# Remodelling a minibinder against a Dps family protein

The binder covers a largely helical surface of a Dps family protein from Ferruginibacter, where charged and polar side chains mingle with leucines, valine and isoleucine. The binder itself is a 63-residue, three-helix protein. All structures and changes in binding come from computation, not experiment.

Target: MKPNLGIPENHLQVISLELNKLLSDEFILYTKSRNYHWNIEGSNFSEMHQFYERQVNEINVMIDDIAERIRTIGFYAEARLEDYLKLTSLIEQPFTNSQNDQLKNLLGSHETIINNLRRLATLFADKHKDVGSSDFAVQLLEKHEKMAWMIRAHLSGH

Starting binder: GKTEFEKIIERVRDKYPKEAKKIEKAYEKARKVAKKKGYDEELYSEAITDIQDQAVDLLEKLE

Predicted structure:
């Protein structure tokens, strides 16, 4: 059953494309964060293992929220790894045990997503007249900005 | 399965077949380049967004 949300279907399809692209980026970021959570080594292992776990858990919640928003506006969420790889803007780096490289890789991905979410907040509100999706994008933007700050704090010594 | 981008391309193909094919080729070329080492995530994101916006522009013209 198609929803009647006061937004034309063509606009909802474009919003769905953007949210599915975002969902794909979040799955790649999730996977990269889990890689570092599982594989971190070093003298501050306990701190970094727990830090990556907290990041992973936050991304997992955002993934569910994004998929359910896509369903809410009447479209199917992408749910295959193959499709995520087709849509994502993120790049997976080769394996690294360097804590600084891990943090820099994740920071870059958060910043890519932050830049996209800032674009989406304006796009959804202004072009598509979907203030609900715009507010949703702003909430994710603020979460990612805080997560990026936490990563920058671990890159101290600049 | 077809992604939402591929579904949009399908919707515009009947009326804009040359444009849809050009957009599809640009998308696959961008993905191939991004798989090479040293590609910048932000530049890739901008390129993909621009290509997808071309498809969205065609979708809007169906109105």
């Amino acid at each position: 059953m198609k929803p009647n949300l006061g937004i034309p279907e063509n606009h909802l399809q474009v919003i769905s494309l953007e949210l599915n692209k975002l969902l794909s980026d979040e799955f790649i970021l999730y996977t990269k964060s889990r890689n570092y959570h599982w594989n971190i080594e070093g003298s501050n292992f306990s701190e970094m293992h727990q830090f990556y776990e907290r990041q992973v858990n936050e991304i997992n919640v955002m993934i569910d929220d994004i998929a359910e928003r896509i369903r809410t506006i009447g479209f199917y969420a992408e749910a295959r790894l193959e499709d995520y790889l087709k849509l994502t803007s993120l790049i997976e780096q080769p394996f690294t045990n360097s804590q600084n490289d891990q943090l820099k890789n994740l920071l870059g991905s958060h910043e890519t997503i932050i830049n996209n979410l800032r674009r989406l907040a304006t796009l959804f509100a202004d072009k598509h007249k979907d203030v609900g999706s715009s507010d949703f994008a702003v909430q994710l933007l603020e979460k990612h900005e805080k997560m990026a700050w936490m990563i920058r704090a671990h890159l101290s010594g600049h | 399965g077809k992604t939402e981008f591929e579904k949009i391309i399908e919707r515009v193909r009947d009326k804009y077949p040359k444009e849809a094919k050009k957009i599809e080729k640009a998308y696959e070329k961008a993905r191939k380049v991004a798989k090479k080492k040293g590609y910048d995530e932000e530049l890739y994101s901008e390129a993909i967004t621009d290509i997808q916006d071309q498809a969205v522009d065609l979708l809007e013209k169906l109105e």

Each step alters the parent sequence, the best design so far. Replaced residues belong to the binder, and the partners they touch belong to the target.

## Step 1: T3S, Q52F and K61E

Thr3, just before the first helix, rests against target Asp83, Lys86 and Leu87. In the third helix, Gln52 hydrogen-bonds to Lys21, while Lys61 has no lasting partner. The variant is predicted to bind much more weakly and is discarded. Ser3 keeps only Leu87. Phe52 meets Leu17, Lys21 and Leu87, but Lys21 loses its hydrogen bonds to binder positions 49 and 52, a possible cost of crowding it with a ring.

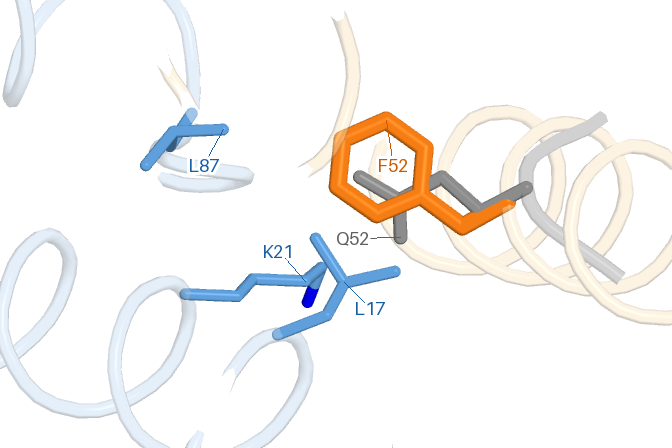
Q52F beside target Leu17, Lys21 and Leu87, with the old side chain gray, the new one orange and target residues blue. Throughout, dashed lines are the polar contacts of just the one model drawn; the text counts only contacts that most of the models share.

## Step 2: K2R and I8Q

Lys2 grazes target Glu78, and Ile8, in the first helix, lies against Gln13 and Leu17. This pair underperforms badly in silico and is dropped. No reliable complex emerges, but polar glutamine plausibly makes a poor neighbour for Leu17.

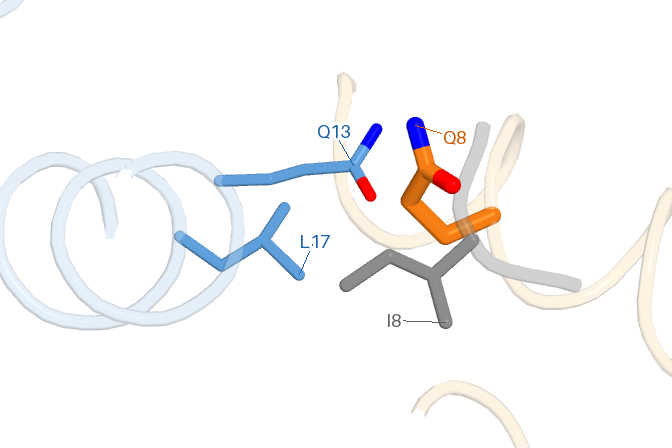
I8Q with target Gln13 and Leu17.

## Step 3: T3V and R31Y

Both Thr3 and Arg31, in the second helix, touch target Lys86. Replacing them is predicted to be strongly deleterious, so the parent stays. The variant's placement is uncertain, leaving open whether the lost hydroxyl or the new ring matters more.

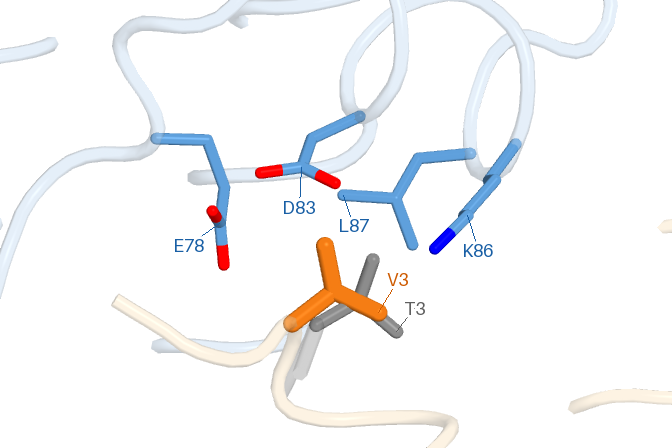
T3V with target Glu78, Asp83, Lys86 and Leu87.

## Step 4: S45A and E60K

In the third helix, Ser45 brushes target Lys21, Ser89 and Thr112, while Glu60 forms a salt bridge with Lys127. The design is predicted to bind far more weakly and is set aside. Its binding mode is unresolved, though Lys60 could repel Lys127.

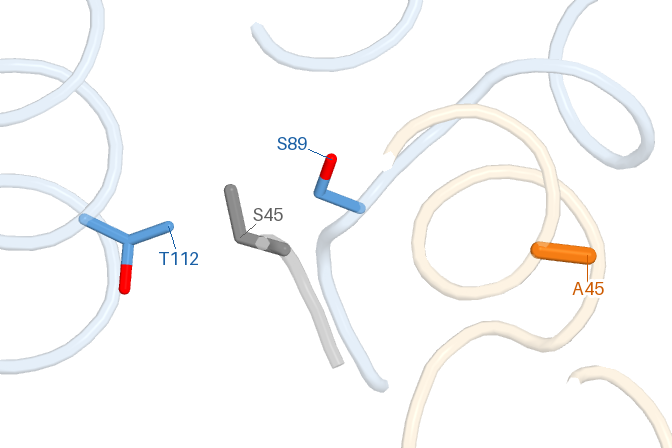
S45A, overlaid on the parent's pose, with target Ser89 and Thr112.

## Step 5: E4F, F5W and E41N

Glu4 hydrogen-bonds to target Gln13, touches Ser16 and Leu17, and makes a backbone hydrogen bond with Glu78. Phe5 skims Leu17 and Leu87. Glu41, early in the third helix, pairs with Lys32, contacts Leu90 and Ile91, and hydrogen-bonds to Ser109, Thr112 and the Ile91 backbone. These replacements underperform heavily in silico and are rejected. No dependable structure results; shorter, uncharged asparagine may fail to sustain Glu41's network.

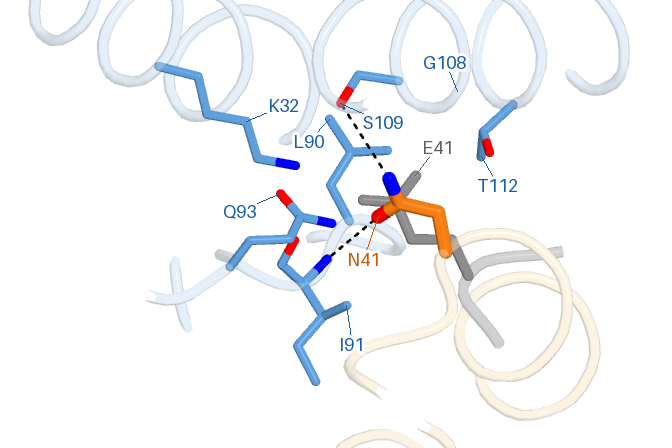
E41N with target Lys32, Leu90, Ile91, Ser109 and Thr112.

## Step 6: Y27I, R31Q and I48V

Tyr27, in the second helix, hydrogen-bonds to the backbone of target Lys86, the residue Arg31 leans on. Ile48, in the third, just reaches Lys21. The set is predicted to be highly deleterious and is abandoned. The complex cannot be placed reliably, but isoleucine's side chain cannot supply tyrosine's hydrogen bond.

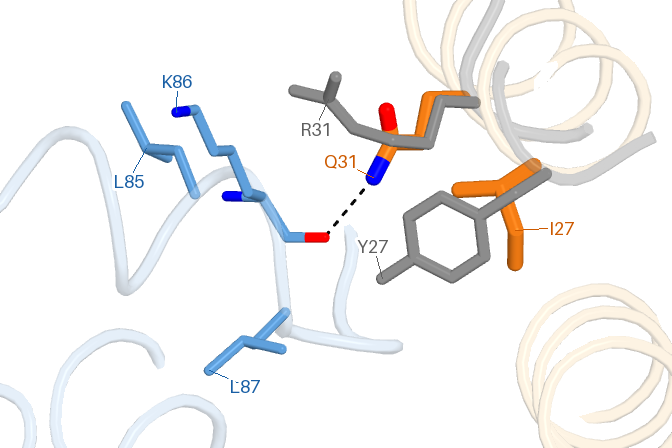
Y27I and R31Q with target Leu85, Lys86 and Leu87.

## Step 7: I8Q, E41D and I48F

Here Ile8 beside target Leu17, Glu41 in its polar network and Ile48 near Lys21 all change. The variant is predicted to bind much more weakly and is not kept. Its orientation is uncertain. Aspartate preserves charge but may lack reach, although I8Q or I48F could equally be responsible.

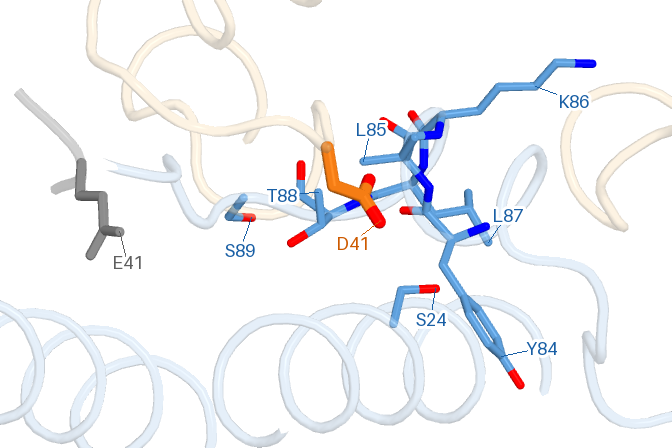
E41D, overlaid on the parent's pose, with target residues including Lys86, Leu87 and Ser89.

## Step 8: Y27H, R31V and D53E

Tyr27 and Arg31 engage target Lys86, while Asp53, in the third helix, sits near the like-charged Glu18. The combination underperforms greatly in silico, and the parent stands. His27 retains the backbone hydrogen bond and Glu53 gains a salt bridge with Arg119, but Val31 has no stable partner. The shortened side chain at 31 is one plausible cause.

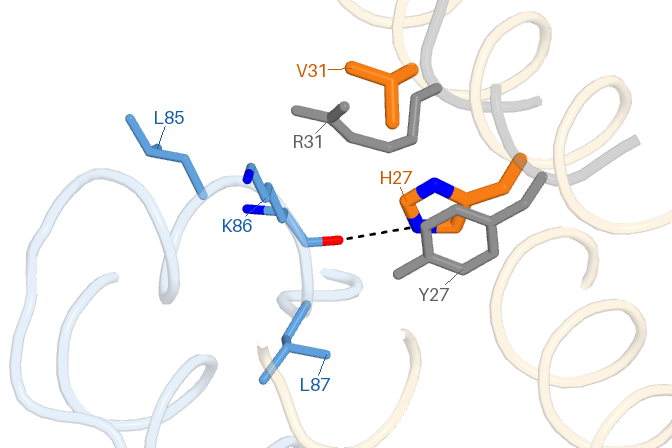
Y27H and R31V with target Leu85, Lys86 and Leu87.

## Step 9: R11L and V56D

Arg11, in the first helix, hydrogen-bonds to target Gln13; Val56, in the third, contacts Val14. Predicted to be severely deleterious, the pair is discarded. No trustworthy complex forms in the model. Leucine forfeits a hydrogen-bond donor, and aspartate would put charge against a hydrophobic partner.

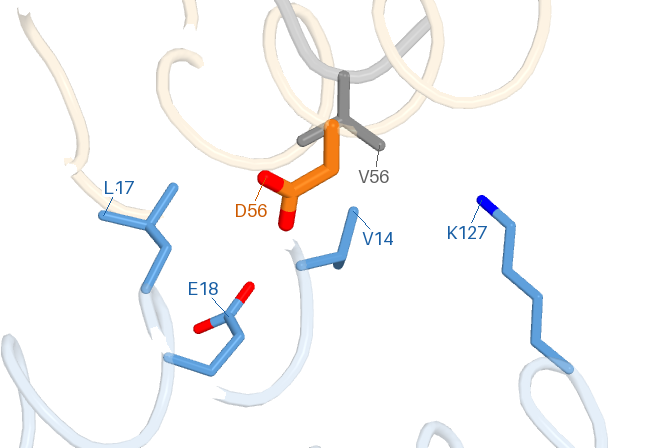
V56D with target Val14, Leu17, Glu18 and Lys127.

## Step 10: T3S and E42P

Thr3 sits against target Asp83, Lys86 and Leu87, whereas Glu42 only brushes Thr112 and Asn115. This design is predicted to bind far more weakly and is dropped. Its placement is unclear. Serine lacks threonine's methyl group, and proline might disturb the helix beside binder Glu41.

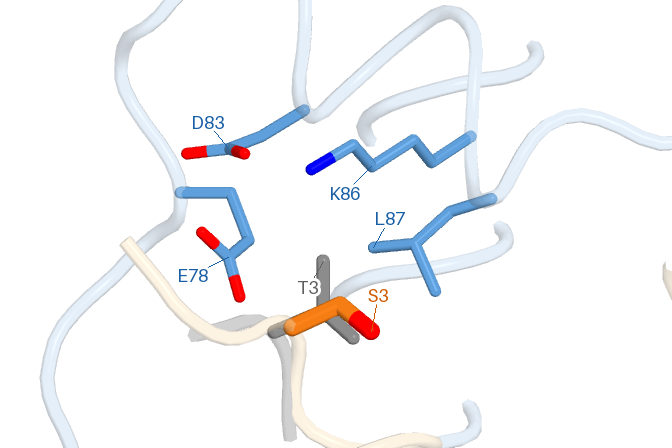
T3S with target Glu78, Asp83, Lys86 and Leu87.

## Step 11: T3F, E4Q and E41P

The replacements remove Thr3 beside target Lys86, Glu4 beside Gln13, and Glu41 beside Ser109 and Thr112. They underperform markedly in silico and are rejected. Without a credible structure the cause is uncertain, but proline cannot reproduce glutamate's hydrogen bonds.

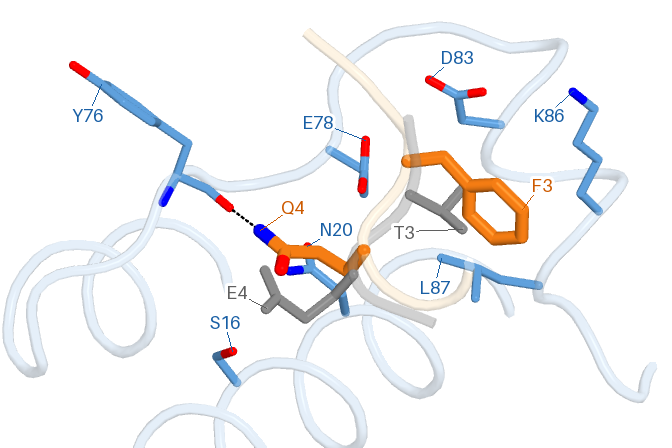
T3F and E4Q with target residues including Ser16, Glu78, Asp83 and Lys86.

## Step 12: D53E, E60T and E63Y

Asp53 lies near target Glu18, Glu60 pairs with Lys127, and terminal Glu63 hydrogen-bonds to Asn10. The set is predicted to be neutral, so the parent remains. Glu53 bridges to Arg119, binder Arg11 pairs with target Glu9, Tyr63 rests on Asn10, and Thr60 loses contact. Gains may offset losses. The tolerance of D53E here suggests that step 8 suffered at position 27 or 31.

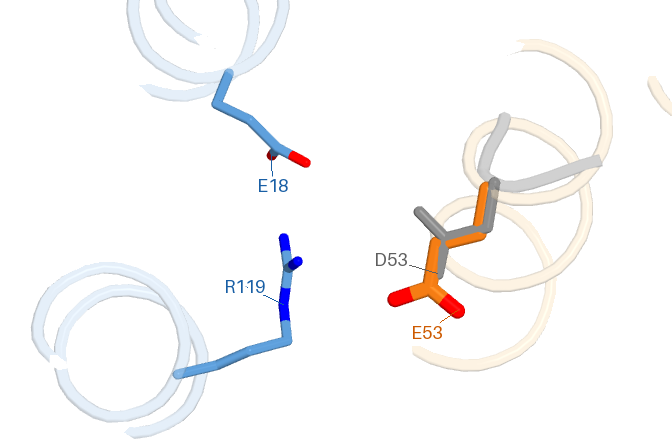
D53E with target Glu18 and Arg119.

## Step 13: I48L and E60L

Ile48 makes marginal contact with target Lys21, and Glu60 holds the salt bridge to Lys127. The variant is predicted to bind much more tightly and becomes the parent sequence. Leu48 only skims Leu87, Thr88 and Ser89, but Leu60 settles against Asn10 and His11. Binder Asp57 takes over Lys127, Leu59 reaches Asn10, and Glu4 hydrogen-bonds to Ser16. Added packing with a salt bridge preserved may explain the gain, though neither replacement is tested alone.

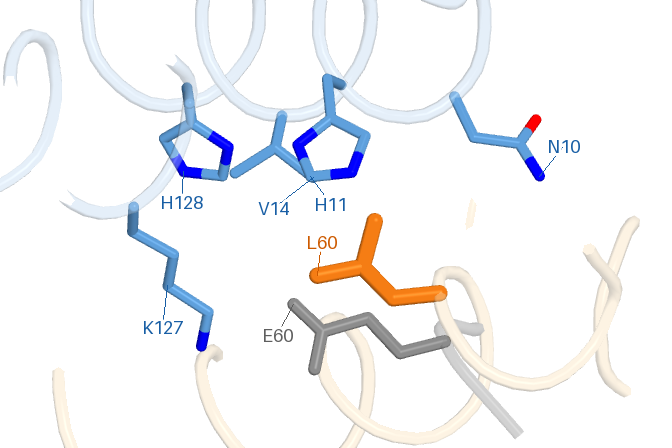
E60L with target Asn10, His11, Val14, Lys127 and His128.

## Step 14: L43A and D57E

In the third helix, Leu43 has no persistent target contact, while Asp57 pairs with Lys127. Predicted binding is essentially unchanged, and neither replacement is adopted. Glu57 keeps the salt bridge, suggesting that either acid serves, and binder Arg31 gains a hydrogen bond to the target's Leu85 backbone.

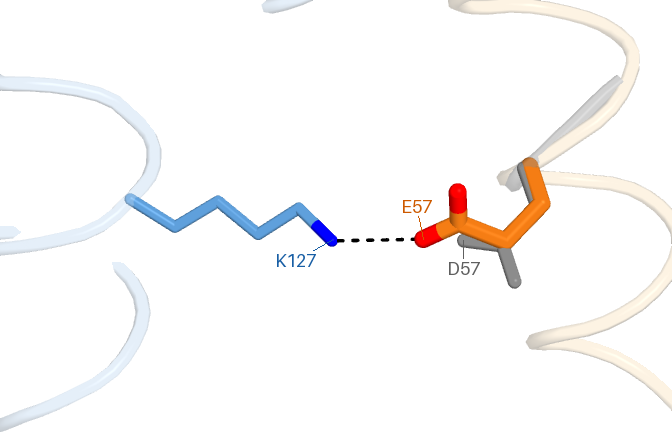
D57E with target Lys127.

## Step 15: V33K, K37P and Q52S

Val33, in the second helix, and Lys37, in the following loop, lack regular target partners. Gln52 touches and hydrogen-bonds to target Lys21. The variant outperforms its parent in silico, and all three replacements are carried forward. Ser52 keeps the hydrogen bond with less bulk, while Lys33 and Pro37 stay off the interface. The contacts do not explain the gain; proline might stiffen the loop.

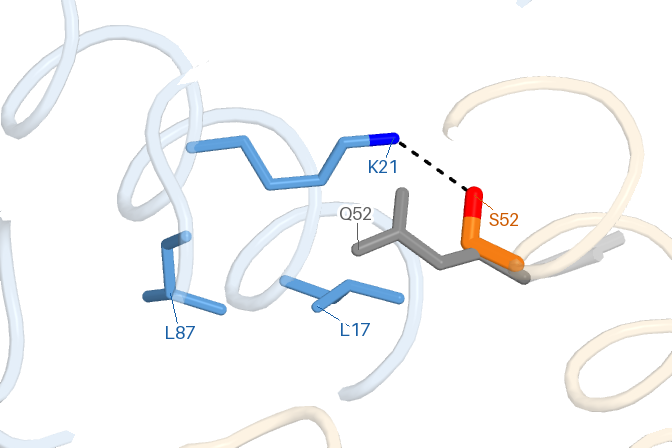
Q52S with target Leu17, Lys21 and Leu87.

## Step 16: E4V, I8L and S45Q

Glu4 hydrogen-bonds to target Gln13 and Ser16, Ile8 contacts Gln13 and Leu17, and Ser45 grazes Ser89 and Thr112. Together the replacements are predicted to be neutral and are not retained. Val4 meets Leu17, Asn20 and Glu78, keeping its backbone hydrogen bond, and Gln45 hydrogen-bonds to Asn115 and the Thr112 backbone. However, Leu8 makes only slight contact, binder Glu6 loses its salt bridge to Lys86, and Glu41 releases Ser109. These exchanges apparently cancel.

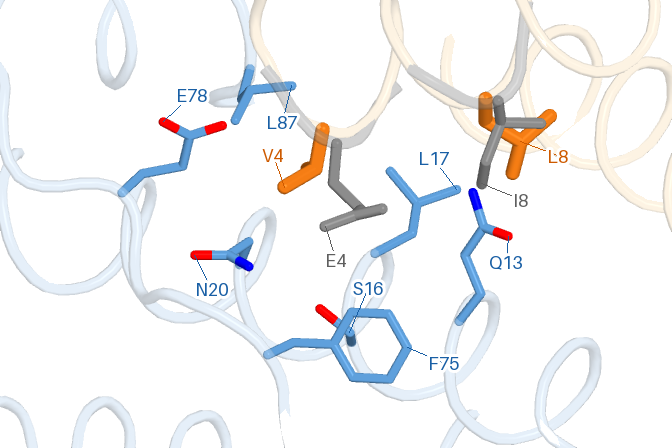
E4V and I8L with target residues including Gln13, Ser16, Leu17 and Asn20.

## What this target wants from a binder

The best design comes from step 15 and carries V33K, K37P, I48L, Q52S and E60L. It is predicted to bind much more tightly than the starting binder, with a confidently modelled interface.

Final binder: GKTEFEKIIERVRDKYPKEAKKIEKAYEKARKKAKKPGYDEELYSEALTDISDQAVDLLLKLE

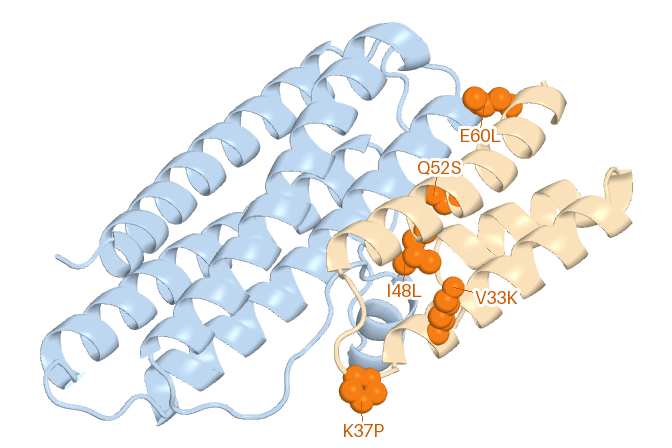
The final complex, with the target pale blue, the binder pale orange and side chains that differ from the start as orange spheres.

The predictions favor aliphatic binder side chains along the target's first helix: Ile8 against Leu17, Val56 against Val14, and Leu59 and Leu60 near Asn10. They favor an acid at 57 for target Lys127 and a small hydrogen-bonding residue at 52 for Lys21. Position 4 accommodates glutamate or, with accompanying changes, valine.

They also favor keeping binder Glu41, whose hydrogen bonds reach target Ser109, Thr112 and the Ile91 backbone, and Thr3, Tyr27 and Arg31 around target Lys86. Every variant altering one of these four is predicted to bind much more weakly, though always alongside other replacements. With the same caveat, the predictions argue against glutamine at 8, an aromatic ring at 52, an acid at 56, lysine at 60 and proline at 41 or 42.